Target, a YolD-like family protein from Priestia: MKKWRPFATMPEQYIGLKEMINKQSEVAQPVLTEEQMEQMNFTLIEALHTNKQVYLTYYKRGQCITETGCIQFVDSLGELFVFIDDVFELKNKMRLSELIDVRFV

Starting design, an antibody Fv (VH and VL): VH: QVQLVQSGAEVKKPGASVKVSCKAFGYNFRISATHWVRQAPGQGLEWVGWIISNSGETNYAQKFQGRVTMTRDTSISTAYMELSRLRSDDTAVYYCARQGIIDENGDIWGQGTMVTVSS VL: DIQMTQSPSSVSASVGDRVTIACRASESIRTRLNWYQQRPGKAPQLLIYAADYLLSGVPSRFSGSGSGTDFTLTINSLQPEDFATYYCQQSQNTSLTFGGGTKLEIK

This is the structural model for those sequences.
């Protein structure tokens, strides 16, 4: 294995420090009530059919992320939905289990 | 178990109205929307409109504005489409469907209701 | 309402062939385009949503492509059960529109 040198271990210490900082910034995934989930479902159906813009909040890699855009489809078998964001107008396939909140703009 | 069951075939005269029902089974009708699509014999599919179960909000194809009314009764999980001032070219199979939400069977379509308009 | 134009209106092909069906929108629908299959005497069934997302359980020989106004459905290695009429449908506006359909006949 590699011999210890002061500067030779600095990259690995740097990598470990970055991972520690990222873990400190992580939040637990919010737990939703049945009422919150029901309200999200009503909003998803309306948004899907009316094409109105929404604020979409989802949980990914220890973070809650909010974006604006439109709901295009809900695939309950695959537990997915399709969201088109306003910034890049790209399709995003997202997991229903990661969805935290959907509100009309 | 998820299905849409429509009312039976209808024969009508020009100028009459028809009301087709579509009863939902096996899913939460309140958290859904129902689409109506028709198909004249030997012809393609034509979208008529949709209704959102919870709010009752509707949207109709321009061709049907003023002649179609869509309603629902959430207590019996049933959607309705009423088409008035019928013409012979309204003769078609009328389908109801739950579109935009997909389960293991894809989207869900009713069996169709034949409406025949003849003198 | 957005007009959808399908071509061809019919096509004859053999088992194993590659078939391509085109759909053009009268204005941009981004990727809000669905493909349906309808077998004779049956209600339509969804194959592809969002232009190119294959519904779970649909054979991988089906694929979709396109964005904006021009879209295609491709069937690689055509099978006997693929005999049907295919429809595109736009969902860009709240008023949906089907294409005129493409009847696929097996030689």
């Amino acid at each position: 294995m590699k011999k210890w040198r002061p500067f030779a271990t600095m990259p690995e210490q740097y990598i470990g420090l970055k991972e520690m900082i990222n873990k400190q910034s992580e939040v637990a995934q919010p737990v939703l009530t049945e009422e919150q989930m029901e309200q999200m479902n009503f909003t998803l159906i309306e948004a899907l059919h009316t094409n109105k813009q929404v604020y979409l909040t989802y949980y990914k890699r220890g973070q809650c992320i909010t974006e604006t855009g439109c709901i295009q489809f809900v695939d309950s078998l695959g537990e997915l939905f399709v969201f088109i964001d306003d910034v890049f107008e790209l399709k995003n396939k997202m997991r229903l289990s990661e969805l935290i909140d959907v509100r009309f703009v | 178990q998820v299905q849409l069951v429509q009312s039976g075939a209808e024969v009508k005269k020009p100028g009459a109205s028809v009301k087709v029902s579509c009863k939902a089974f096996g899913y939460n009708f309140r958290i859904s929307a129902t689409h109506w699509v028709r198909q004249a014999p030997g012809q393609g599919l034509e979208w008529v409109g949709w209704i959102i179960s919870n709010s009752g909000e509707t949207n109709y194809a321009q061709k049907f504005q003023g002649r179609v009314t869509m309603t629902r009764d959430t207590s019996i999980s049933t959607a309705y489409m009423e088409l008035s001032r019928l013409r012979s070219d309204d003769t078609a199979v009328y389908y109801c469907a739950r579109q935009g939400i997909i389960d293991e069977n894809g989207d869900i379509w009713g069996q169709g209701t034949m409406v025949t308009v003849s003198s | 309402d957005i007009q959808m134009t399908q071509s061809p209106s019919s096509v004859s092909a053999s088992v194993g062939d590659r078939v391509t069906i085109a759909c053009r929108a009268s204005e941009s629908i981004r990727t809000r385009l669905n493909w349906y299959q309808q077998r004779p005497g049956k209600a339509p069934q969804l194959l592809i949503y969002a232009a190119d997302y294959l519904l779970s359980g649909v054979p991988s020989r089906f694929s979709g492509s396109g964005s904006g106004t021009d879209f295609t459905l491709t069937i690689n290695s055509l099978q006997p059960e693929d005999f049907a009429t295919y429809y595109c449908q736009q969902s860009q506006n709240t008023s949906l529109t089907f294409g005129g359909g493409t009847k696929l006949e097996i030689k």

The site spans a helical face of the target, from Glu38 to Thr50, the loop residue Asn51, and strands and a loop between Cys70 and Lys93. In the starting design, VH covers the helix around Phe42, Ile45 and His49, and its CDR-H3 pairs with the backbone of Val74 and Ser76. VL meets Thr50, Asn51 and the strand surface around Gln72, Phe73 and Lys91.

Binder residues carry a VH or VL label, and unlabelled residues belong to the target. Numbering runs sequentially along each chain. All structures and binding outcomes here are computed predictions, not measurements. Each variant is built on the current lead, initially the starting design, and compared with it.

VL T31L is predicted to bind about as tightly as the starting design. In CDR-L1, the threonine lies against Lys91 and has a backbone hydrogen bond with Gln72. Leucine keeps the Lys91 contact and reaches Ile84 but loses the bond, so the gain and loss may cancel.

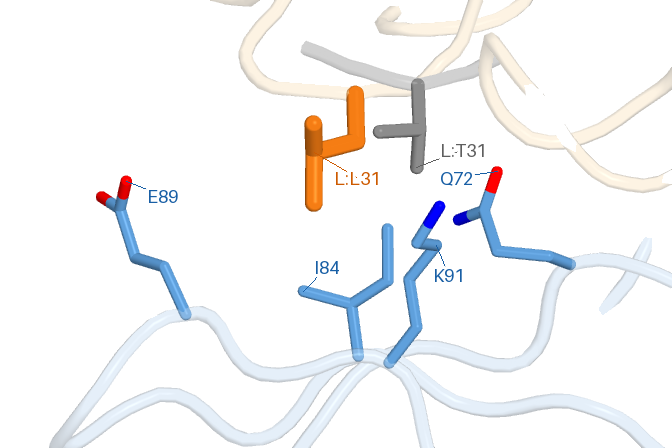
VL T31L beside Gln72, Ile84, Glu89 and Lys91, with the old side chain in gray, the new one in orange and target residues in blue. Only one of the repeated predictions is pictured each time, with dashes for its possible hydrogen bonds; only those that persist from model to model count as bonds in the text.

VL N93M leaves predicted binding essentially unchanged. Both asparagine and methionine only graze Asn51 from this CDR-L3 position, which seems to offer a hydrophobic side chain little to cover.

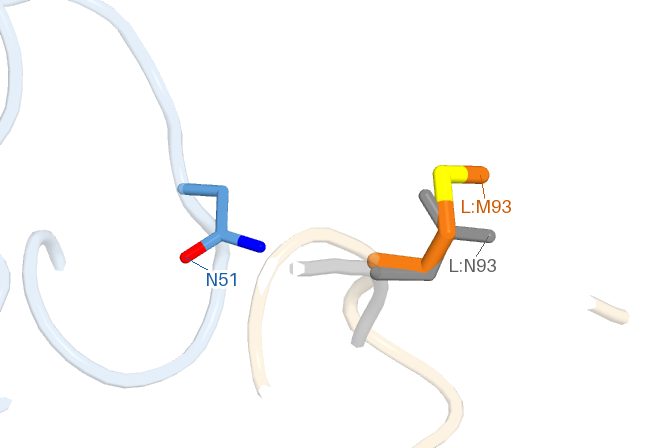
VL N93M next to Asn51.

VH A33V is predicted to bind more weakly and is set aside. The CDR-H1 alanine rests against His49, and valine extends that contact to Ile45. However, VH Gly100 and VH Ile102 lose their main-chain hydrogen bonds with Val74. The branched side chain may crowd the helix enough to shift CDR-H3 away from its partner strand.

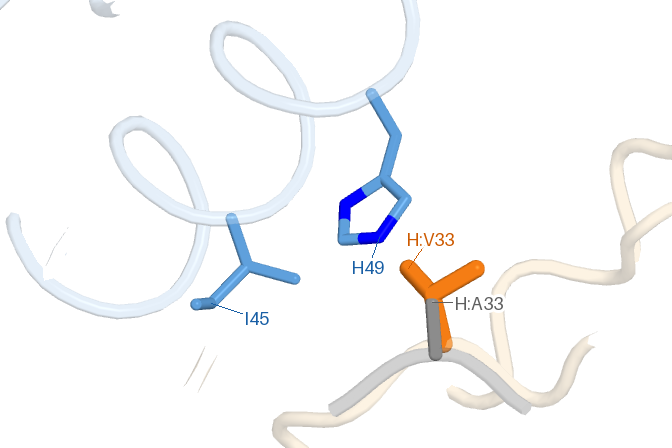
VH A33V with Ile45 and His49.

With VH I52L/I101L, predicted affinity stays about level. In CDR-H2, VH Leu52 meets Glu46 and His49 just as isoleucine does. In CDR-H3, VH Leu101 keeps Ile45 and adds Val74, while VL Arg32 gains a contact with Ile84. Taken together, these changes in aliphatic shape bring no clear benefit, and neither is kept.

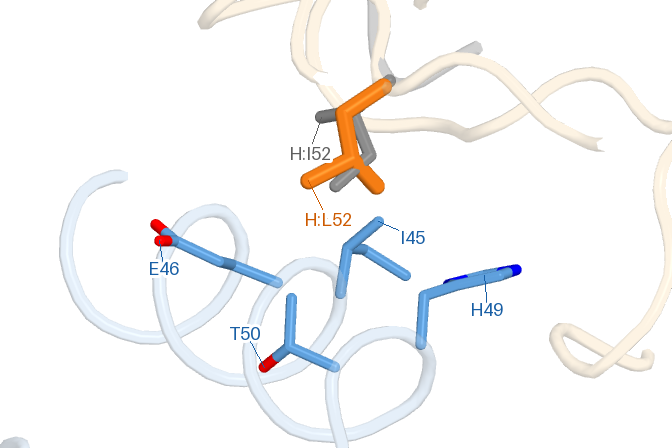
VH I52L among Ile45, Glu46, His49 and Thr50.

The VL R32N variant is predicted to bind much like the current lead. The CDR-L1 arginine hydrogen-bonds to Asn51 and lies along Gln72. The shorter asparagine still touches Gln72 and bonds to it instead, plausibly exchanging one polar interaction for another of similar worth.

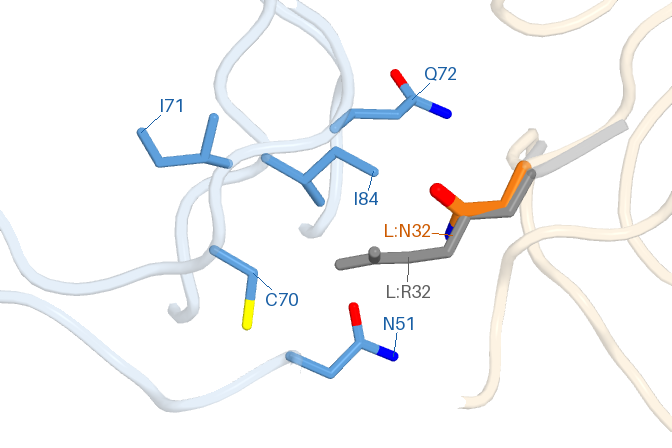
VL R32N with Asn51, Cys70, Ile71, Gln72 and Ile84.

VL S56I makes no appreciable difference to predicted binding. Serine in CDR-L2 already contacts the loop residue Leu77. Isoleucine is a natural partner for leucine, but it picks up no further target residue.

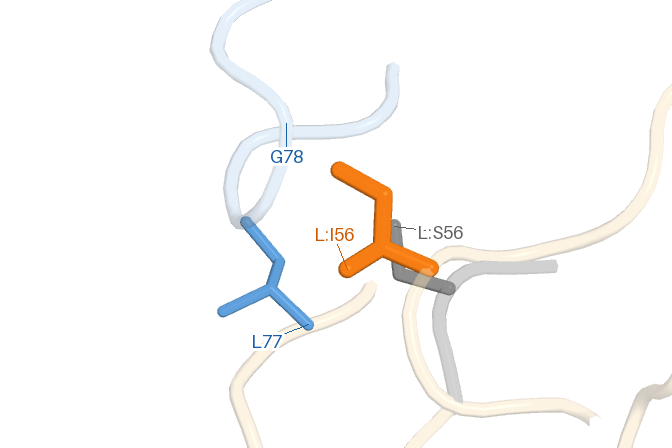
VL S56I near Leu77 and Gly78.

For VL Y49N, predicted binding is about the same. This framework tyrosine sits against Phe73 and Val82 and hydrogen-bonds to Asp75, whereas asparagine retains only Phe73. Nearby, VL Tyr53 gives up Val82 and Lys91 to contact Phe73 and bond with Asp75, and VL Ala50 meets Gln72. VH Gly100 loses its backbone bond to Val74. The rearranged neighbours may make up for the missing ring.

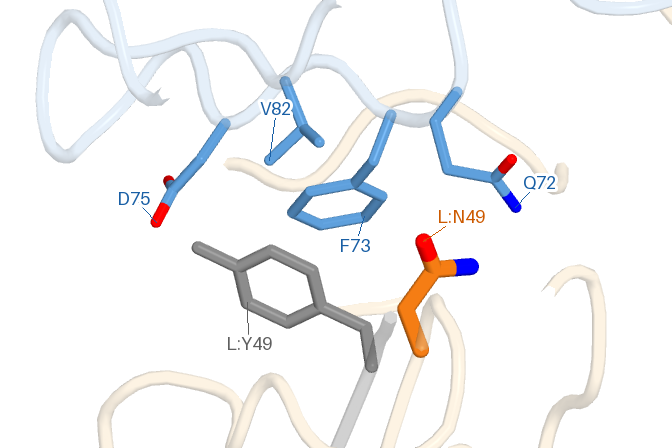
VL Y49N with Gln72, Phe73, Asp75 and Val82.

VL D52N is predicted to be roughly neutral for binding, so the starting design remains the current lead. The salt bridge from this CDR-L2 aspartate to Lys91 becomes a hydrogen bond, suggesting that an uncharged polar partner serves the lysine about as well.

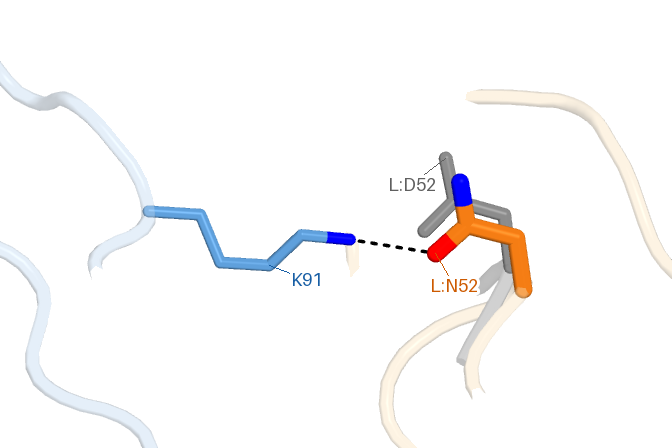
VL D52N facing Lys91.

VL T94S is predicted to bind more tightly and becomes the current lead. Both residues contact Thr50 from CDR-L3, and the differences appear elsewhere: VH Ile31 reaches Ile45, VH Gln99 gains a backbone hydrogen bond with His49, and VL Arg32 meets Ile84. Removing the threonine methyl group may let both domains settle closer to the target.

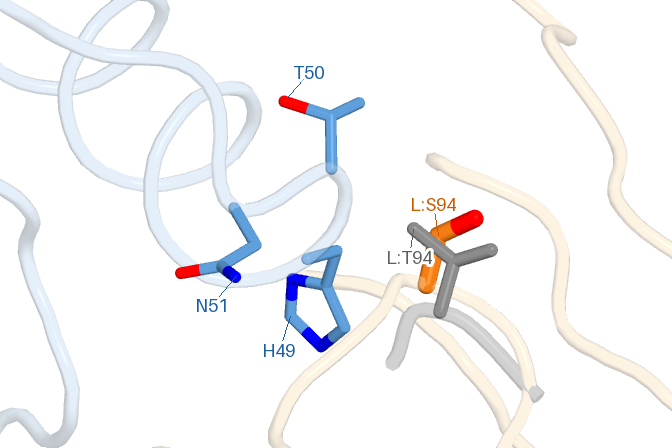
VL T94S beside His49, Thr50 and Asn51.

Adding VH Q99L gives a variant that is predicted to bind more tightly, and the swap is carried forward with VL T94S. This CDR-H3 position keeps its backbone hydrogen bond with His49, and leucine makes no new target contact. VH Ile102 regains the contact with Phe73 seen in the starting design. The effect may be indirect, through the shape of the loop, but the contacts do not establish a cause.

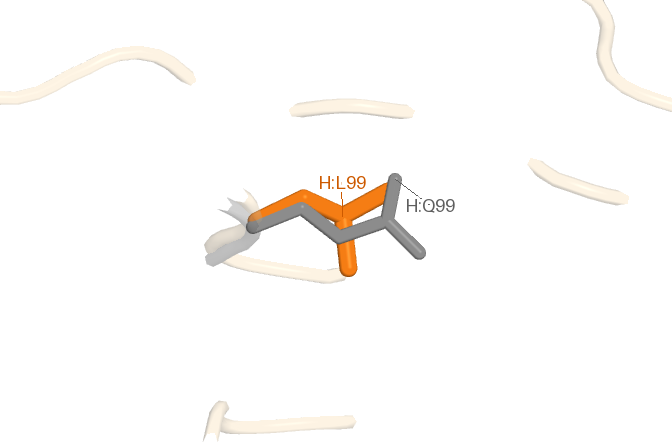
VH Q99L, with no target residue close enough to be drawn.

With VL S94M, the design is predicted to bind more weakly, so serine stays. Methionine still touches Thr50, but VL Arg32 loses its hydrogen bond to Asn51. Since serine outperforms both threonine and methionine, room beside the end of the helix is probably limited.

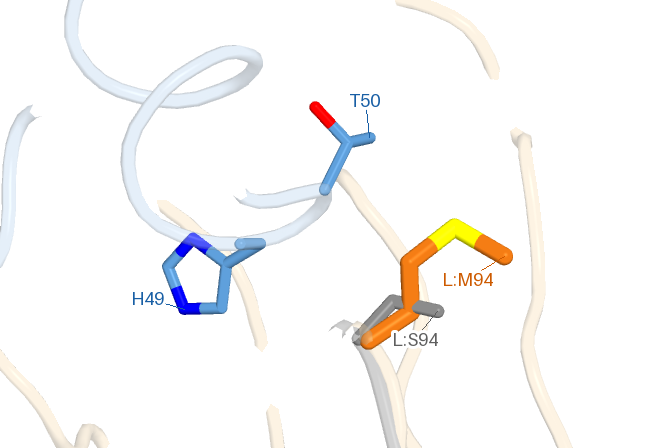
VL S94M beside His49 and Thr50.

VL Q92L is predicted to bind on a par with the current lead. This CDR-L3 position has a backbone hydrogen bond with Asn51 that survives the swap, which may explain why the side chain matters little.

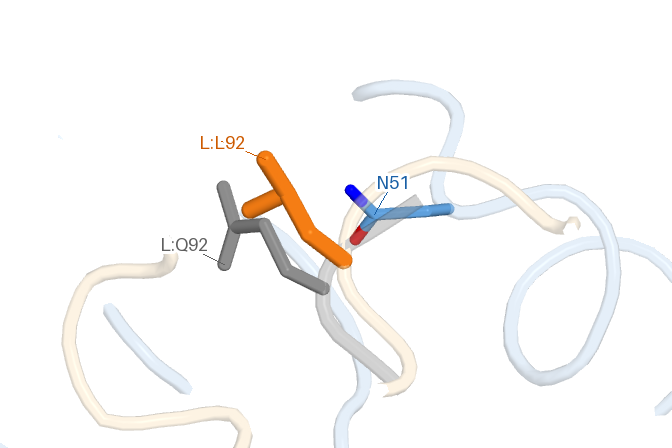
VL Q92L next to Asn51.

Predicted binding hardly moves with VH D103S. Aspartate and serine both sit at the fringe of the CDR-H3 contact, only brushing Ser76 and Leu77, so the negative charge appears dispensable.

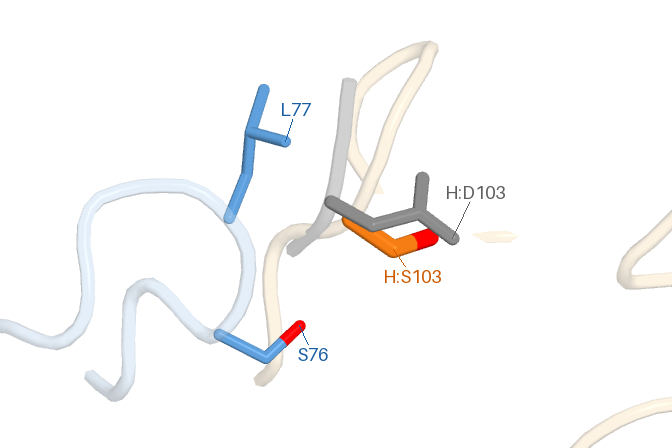
VH D103S near Ser76 and Leu77.

The VH R30S/E104S variant is predicted to bind about as well as the current lead and is not kept. In CDR-H1, VH Arg30 forms a salt bridge with Glu38 and leans on Phe42, while serine loses the bridge and scarcely reaches the ring. In CDR-H3, VH position 104 has only a glancing contact with Leu77 before and after. The salt bridge may contribute little, although the paired swaps could mask opposing effects.

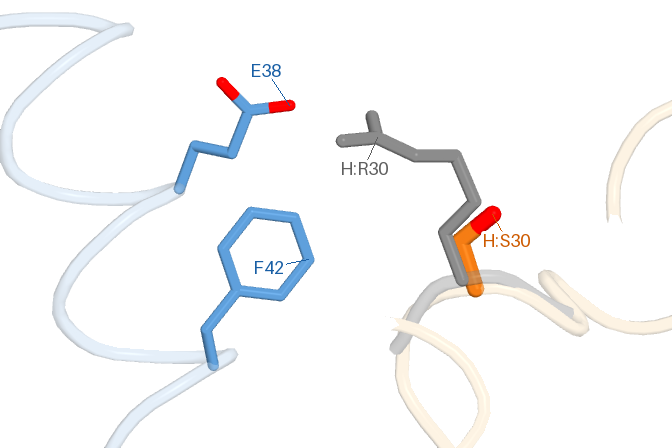
VH R30S with Glu38 and Phe42.

VH N54H/VL R32F is predicted to bind more tightly and becomes the current lead. In CDR-H2, histidine takes over the asparagine's contact with Phe42, offering a ring to an aromatic neighbour. In CDR-L1, phenylalanine gives up the arginine's hydrogen bond to Asn51 but lies against that residue as well as Gln72 and Ile84, possibly covering the patch without the cost of burying a charge. A close approach between the like charges of VH Glu57 and the target's Glu46 also disappears. Any of these changes could help, and neither swap is tested alone.

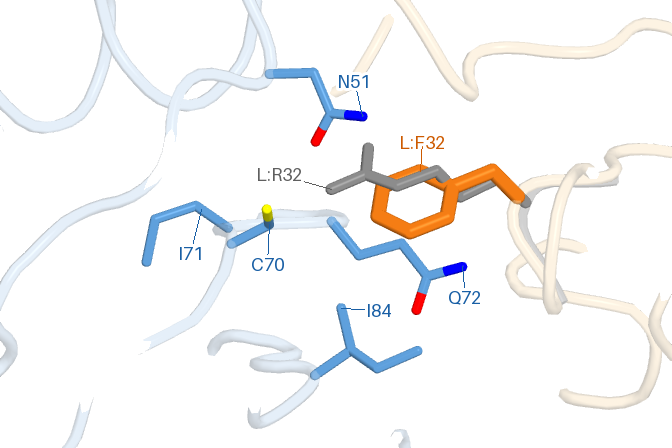
VL R32F with Asn51, Cys70, Ile71, Gln72 and Ile84.

The best design of the series combines VH N54H/Q99L with VL R32F/T94S. It is predicted to bind far more tightly than the starting design, and its interface is modelled with confidence.

Final design: VH: QVQLVQSGAEVKKPGASVKVSCKAFGYNFRISATHWVRQAPGQGLEWVGWIISHSGETNYAQKFQGRVTMTRDTSISTAYMELSRLRSDDTAVYYCARLGIIDENGDIWGQGTMVTVSS VL: DIQMTQSPSSVSASVGDRVTIACRASESIRTFLNWYQQRPGKAPQLLIYAADYLLSGVPSRFSGSGSGTDFTLTINSLQPEDFATYYCQQSQNSSLTFGGGTKLEIK

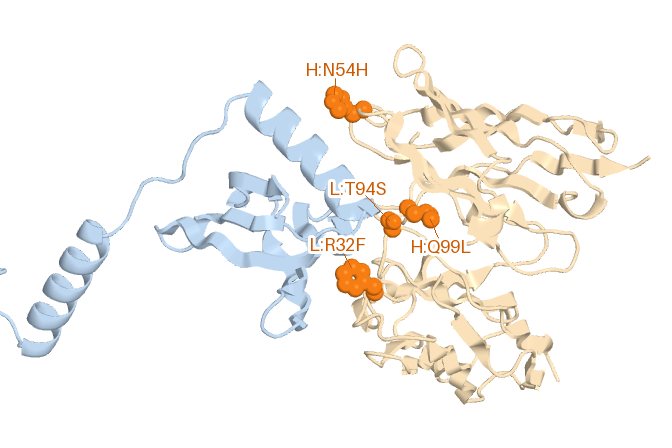
The final complex, with the target in pale blue, the binder in pale orange and side chains that differ from the starting design as orange spheres.

Against this target, the predictions favor a binder that covers the helix with hydrophobic and aromatic side chains while pairing its backbone with the neighbouring strand. On the helix, VH Ile31 and VH His54 meet Phe42, and VH Ile31 and VH Ile101 meet Ile45. His49 is enclosed by the small VH Ala33, the hydrogen-bonding VH His35 and the aromatic VH Trp50. VH Gly100 and VH Ile102 supply the main-chain bonds to Val74 and Ser76, with leucine preferred to glutamine at VH position 99.

In VL, the predictions favor a small residue at position 94, against Thr50. The best design also places aromatic rings at VL positions 32, 49 and 53 across the strands, although VL Tyr49 is replaceable by asparagine and VL Phe32 is supported only in combination with VH His54. Lys91 accepts either an acidic or a neutral polar partner at VL position 52.

Added hydrophobicity at VL positions 31, 56, 92 and 93 brings no predicted gain. The main thing to avoid is extra bulk at VH position 33 or VL position 94, where larger side chains keep their local contacts but come with lost hydrogen bonds elsewhere and weaker predicted binding.